User: An isoleucine surrounded by arginines marks the site on this target, a DUF86 domain-containing protein from Pseudomonadota.

Target: MQPEARNPAYLWDMLQAAREVEAMLEDHDLPAFLANRVLLLATERSVEIIGEAARRVSTSYRDAHPEIPWRKIIGQRNILTHEYGQIDHELLYKTVAEDIPVLIMQIQDLLPPLEGES

Starting minibinder: MSREELERRFIELLERILEEGKEKEDNKYRDAFFAGAGALDIAETDEELMEAKRHIKEEYRRLKAQ

How do they meet?

Expert: Every structure and binding effect here is a model's prediction, not an experimental finding. The binder mainly uses helix 2. Its D41 and I42 rest on that isoleucine, target I74, while its F34 lies against target K72, Q76, I79 and L91. Binder K22, R30, D31 and D41 form salt bridges. Each variant is compared with its parent, the best design so far.

User: What does N27→K do in binder helix 2?

Expert: Predicted binding is improved. The asparagine hydrogen-bonds to target E98, whereas the lysine forms a salt bridge with neighboring D99. That attraction appears to outweigh the nearby positive charge of target K72. This variant becomes the parent.

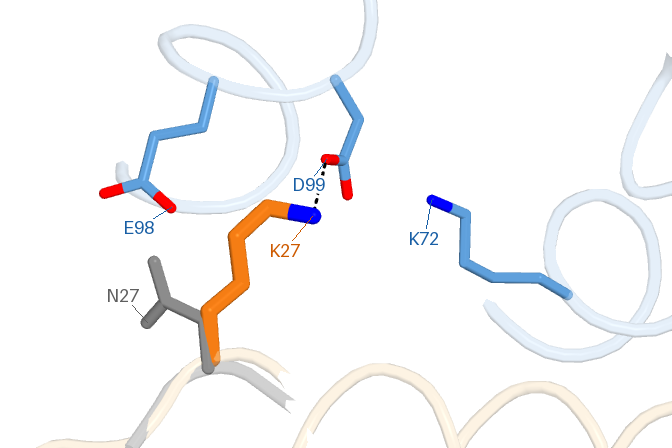
N27→K near target K72, E98 and D99, with the old side chain gray, the new one orange and target residues blue. The close-ups each come from a single predicted structure, whose polar contacts are dashed; the text goes by what most predictions agree on, which may be fewer bonds.

User: And A35→T, two turns along?

Expert: The modelled interface improves, and the mutation is kept. Alanine and threonine both only graze target R71 and K72, so the contacts do not explain the gain.

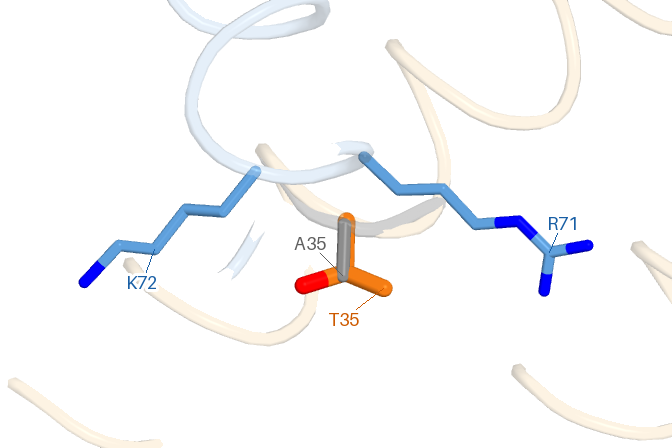
A35→T beside target R71 and K72.

User: What about F33→K/F34→P/D41→E, all in helix 2?

Expert: Predicted binding is sharply reduced, and the binder cannot be placed reliably. In the parent, F33 brushes target H82, F34 fills a broad patch and D41 pairs with target R77. Proline removes an aromatic ring and tends to disrupt helices, making it a plausible culprit, though the three mutations are not separated. The parent stays.

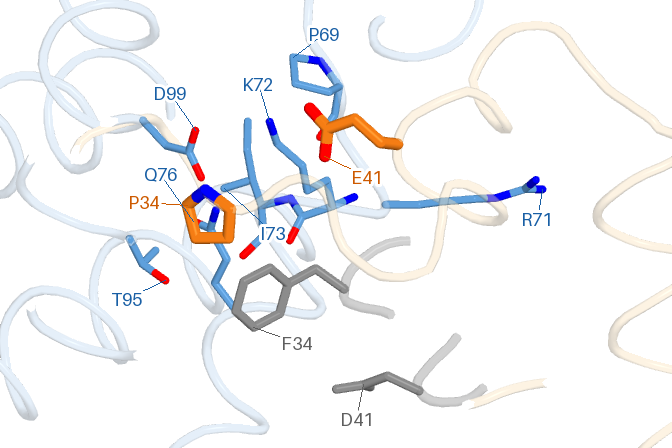
F34→P/D41→E laid onto the parent's pose, with target P69, R71, K72, I73, Q76, T95 and D99.

User: How does D41→A fare alone?

Expert: It is predicted to weaken binding greatly and is dropped. Aspartate forms a salt bridge with target R77 and leans on target I74. Alanine loses the bridge and hardly reaches the isoleucine, suggesting that an acid matters on this arginine-rich surface.

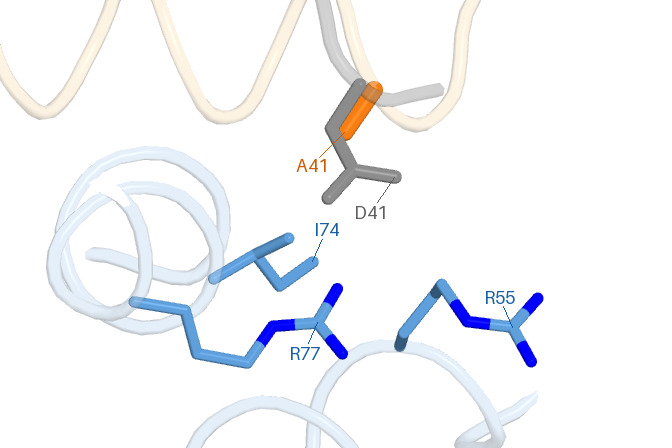
D41→A with target R55, I74 and R77.

User: What happens with E15→R/D41→E/I42→E?

Expert: Predicted binding is improved, and all three carry forward. In helix 1, E15 has no lasting contact, but R15 hydrogen-bonds to the backbone of target loop residue E83 and lies against target Y84. Binder I11, L14 and F33 also meet that tyrosine. In helix 2, E41 keeps the bridge to target R77 and trades contact with target I74 for a hydrogen bond to target N78. E42 still touches the isoleucine and adds bridges to target R62 and R71. No single mutation can take the credit.

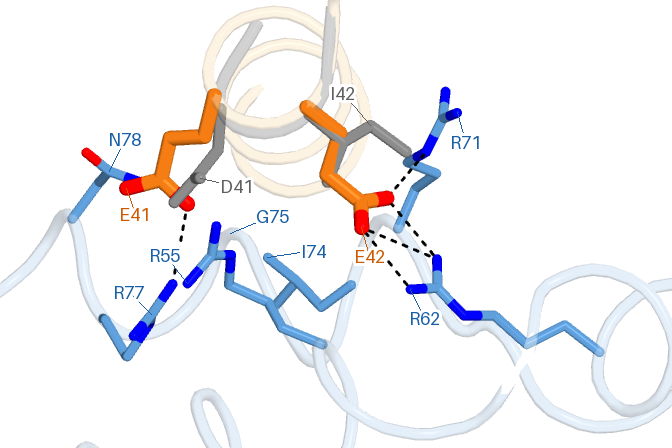
I42→E/D41→E among target R55, R62, R71, I74, R77 and N78.

User: What if that arginine changes, with R15→V?

Expert: The modelled interface deteriorates badly, so R15 stays. Valine still touches target Y84, and binder L18 gains contact with target L91, but the hydrogen bond to the backbone of target E83 disappears. The loop seems to favor arginine's long reach and positively charged tip.

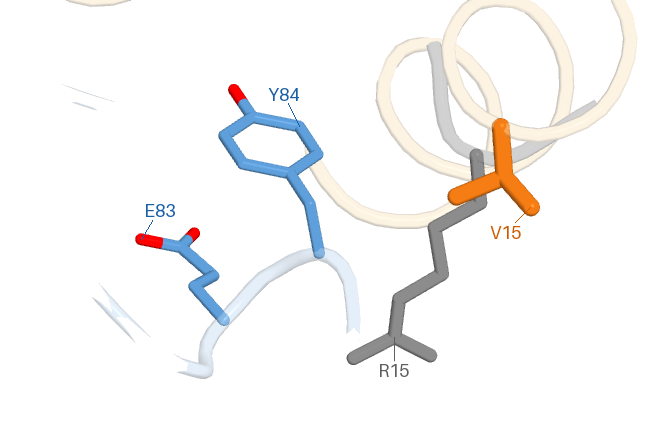
R15→V beside target E83 and Y84.

User: And E42→Y in helix 2?

Expert: Predicted binding is greatly reduced, and the parent stands. Tyrosine lies against target R62, R71 and I74 and hydrogen-bonds to the first, but both of glutamate's salt bridges are gone. The bulky ring may fit poorly here, offering too little in exchange.

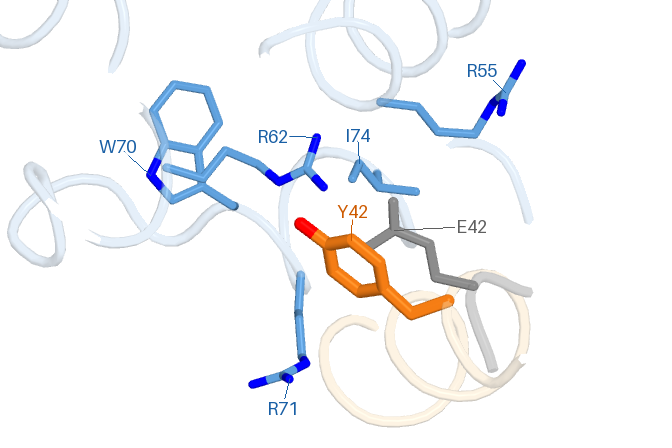
E42→Y with target R55, R62, W70, R71 and I74.

User: What does T35→N do?

Expert: It is predicted to weaken binding, so threonine remains. Where threonine only skims the surface, asparagine presses against target K72 and hydrogen-bonds to its backbone. Those added contacts do not account for the loss, and they show why a new hydrogen bond is not enough to judge a mutation.

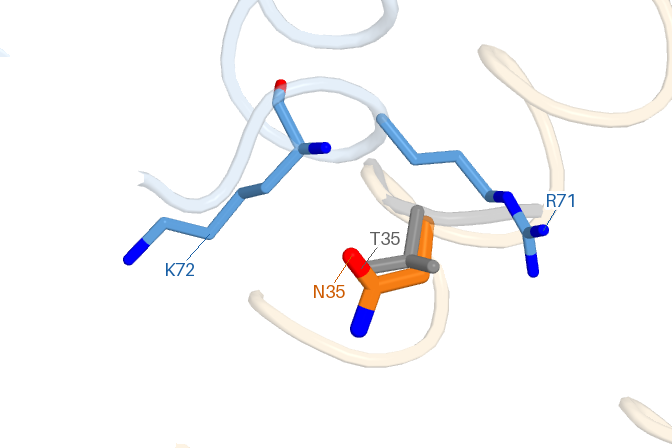
T35→N next to target R71 and K72.

User: How about three tyrosines, R15→Y/R30→Y/T35→Y?

Expert: The modelled interface deteriorates severely, and none is kept. Y15 touches target Y84 without arginine's backbone hydrogen bond. Y30, in helix 2, stays on target L91 but loses the bridge to target E98, while Y35 settles against target R71. Packing also shifts elsewhere, with binder F34 leaving target G75, for example. The missing polar contacts are a plausible cause, although each mutation's share is unknown.

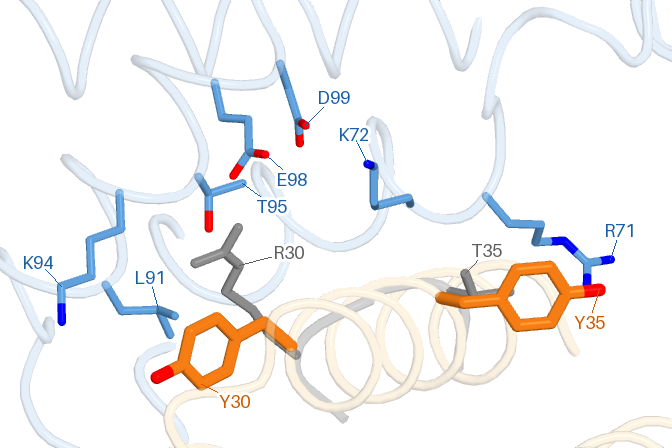
R30→Y/T35→Y with target R71, K72, L91, K94, T95, E98 and D99.

User: With glutamate now at binder position 41, what does E41→A do?

Expert: Predicted binding is reduced, so the glutamate stays. Its salt bridge to target R77 and hydrogen bond to target N78 vanish, and alanine makes no persistent contact. Alanine thus falls short of both acids, which supports a role for negative charge here.

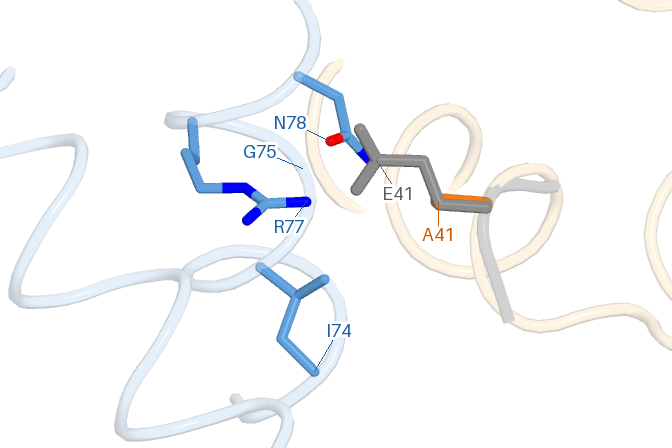
E41→A near target I74, G75, R77 and N78.

User: And G38→D, one turn earlier in helix 2?

Expert: This mutation is predicted to weaken binding drastically, leaving no trustworthy placement of the binder, so glycine is retained. G38 lightly brushes target R71, I74, G75 and N78. Having no side chain probably lets the two helices lie close together, and aspartate may find no room despite the positive charges nearby.

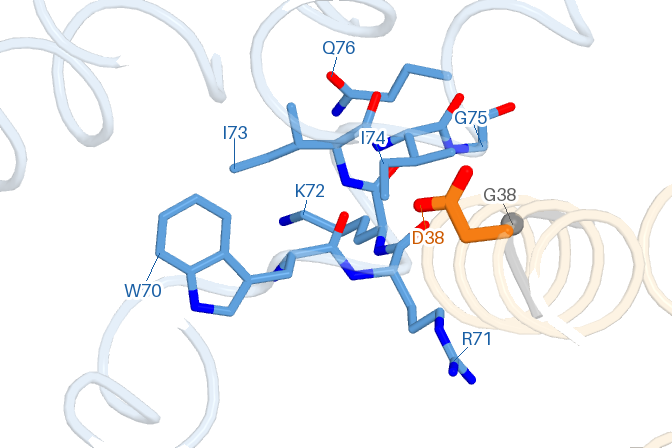
G38→D laid onto the parent's pose, with target W70, R71, K72, I73, I74, G75 and Q76.

User: What comes of F33→Y/E41→D/E42→I?

Expert: The combination is predicted to strengthen binding and becomes the parent. F33 touches target N78 and Y84, while Y33 keeps only the asparagine. D41 gives up the hydrogen bond to target N78 but bridges target R55 and R77 and rests on target I74. I42 keeps contact with that isoleucine while losing glutamate's bridges. Binder I11, L14 and R15 leave target Y84, R15 gains a salt bridge with target E83, and binder A37 meets target G75. Positions 41 and 42 are back to their starting residues, but neither that return nor the tyrosine is tested alone.

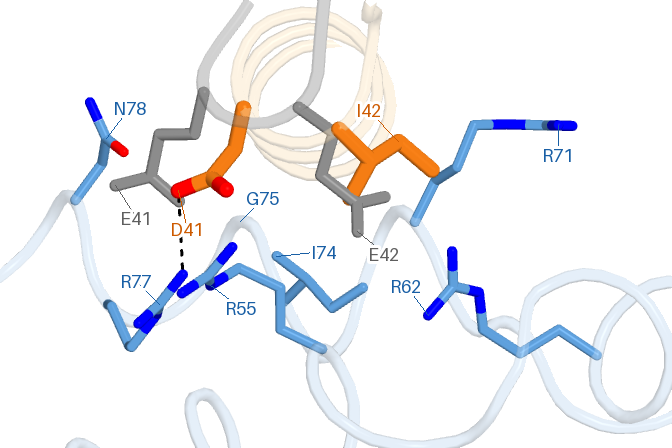
E42→I/E41→D among target R55, R62, R71, I74, R77 and N78.

User: What is the effect of I42→W?

Expert: Predicted binding is steeply reduced, and isoleucine stays. Binder I42 touches only target I74, whereas tryptophan also spreads over target R62, W70 and R71. As with tyrosine, wider contact brings no benefit, which suggests that a large ring is hard to accommodate here.

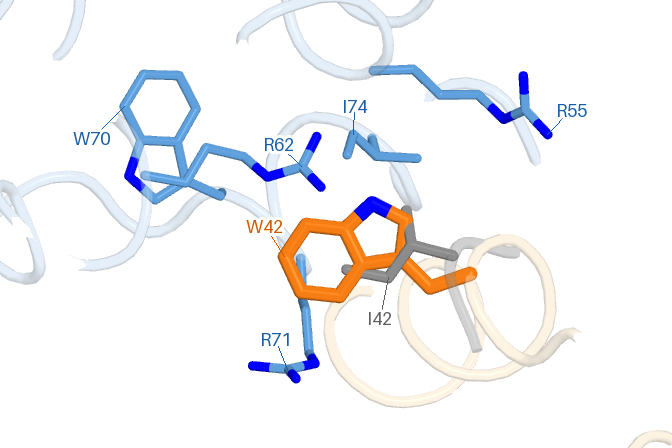
I42→W with target R55, R62, W70, R71 and I74.

User: How does R30→F/I42→D/K64→L compare?

Expert: The modelled interface deteriorates greatly, so the variant is set aside. F30 stays against target L91 but cannot pair with target E98. D42 bridges target R62 and R71 while leaving target I74, and binder D41 adds a hydrogen bond to target N78. Position 64, in binder helix 3, has no lasting target contact with either side chain. The new polar contacts may not repay what is lost, but the effects cannot be told apart.

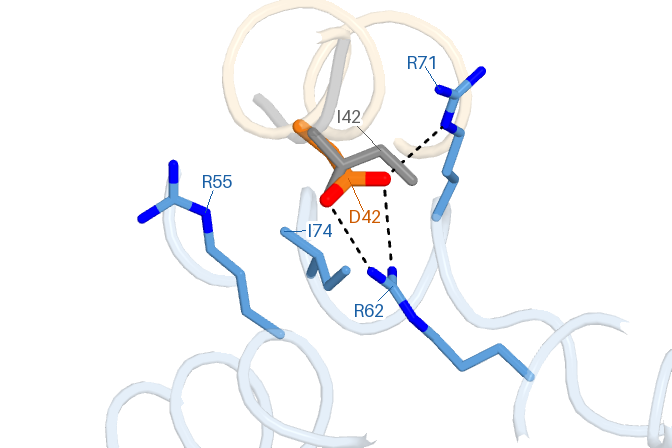
I42→D near target R55, R62, R71 and I74.

User: What about Y33→R/F34→M/D41→S?

Expert: Together they are predicted to weaken binding severely, and the parent is kept. In it, Y33 lies on target N78, F34 nestles among target K72, G75, Q76, I79, L91 and T95, and D41 pairs with target R55 and R77. The variant has no dependable bound arrangement, so its contacts are unknown. Losing the acid fits the alanine results, though removing either ring may also matter.

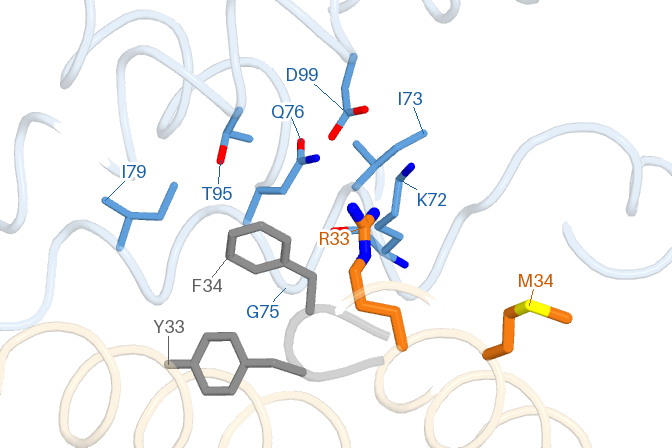
F34→M/Y33→R laid onto the parent's pose, with target K72, I73, G75, Q76, I79, T95 and D99.

User: And R30→F/T35→D/M50→D?

Expert: Predicted binding is much reduced, and none carries forward. F30 again keeps target L91 and loses the bridge to target E98. D35 forms a salt bridge with target R71, which threonine only grazes, while position 50, in binder helix 3, makes no sustained target contact before or after. Binder R15 also loses its bridge to target E83, and binder F34 leaves target G75. Every variant with a ring at position 30 fares poorly, hinting that the arginine matters, though it is never replaced alone.

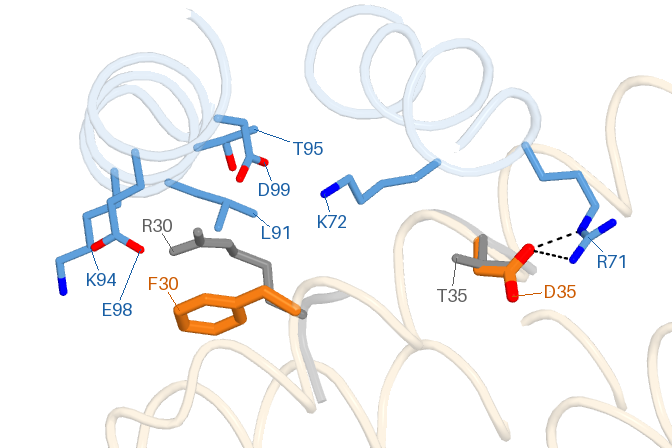
R30→F/T35→D with target R71, K72, L91, K94, T95, E98 and D99.

User: Which design ranks highest overall?

Expert: It is the current parent, which differs from the start by E15→R/N27→K/F33→Y/A35→T. Its predicted binding is greatly improved over the starting design, and its interface is modelled with confidence.

Final minibinder: MSREELERRFIELLRRILEEGKEKEDKKYRDAYFTGAGALDIAETDEELMEAKRHIKEEYRRLKAQ

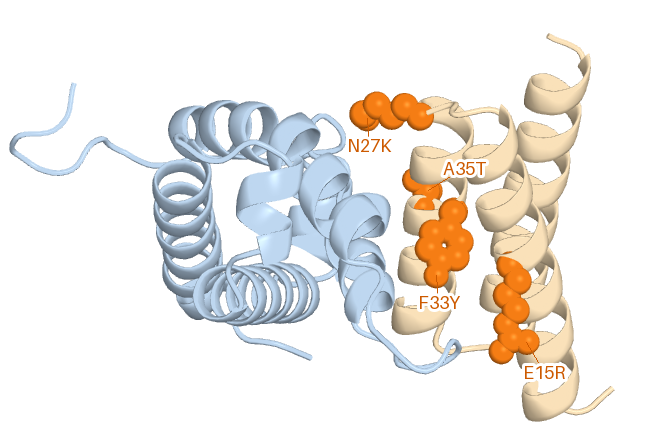
The whole final complex, with the target pale blue, the binder pale orange and the side chains that differ from the start as orange spheres.

User: So what does this target want from a binder?

Expert: The predictions favor a helix lying close against the target, with matching charges around a nonpolar center. In that center, binder F34 covers the patch around target I79 and L91, although it is never changed alone, and G38 seems to allow the close approach. Binder position 41 needs an acid facing target R77. At position 42, isoleucine and glutamate both reach target I74 and both appear in improved variants, with the best design pairing D41 and I42.

Toward the target's acids, the predictions favor long, positive binder side chains: R15 for target E83, K27 for target D99 and probably R30 for target E98. Threonine is preferred at binder position 35 for reasons the contacts do not reveal, and Y33 is supported only as part of a combination.

They disfavor alanine at binder position 41, aspartate at 38, valine at 15, asparagine at 35 and large rings at 42. Rings at 30 and replacements of F34 also look risky, though that evidence comes only from combined mutations.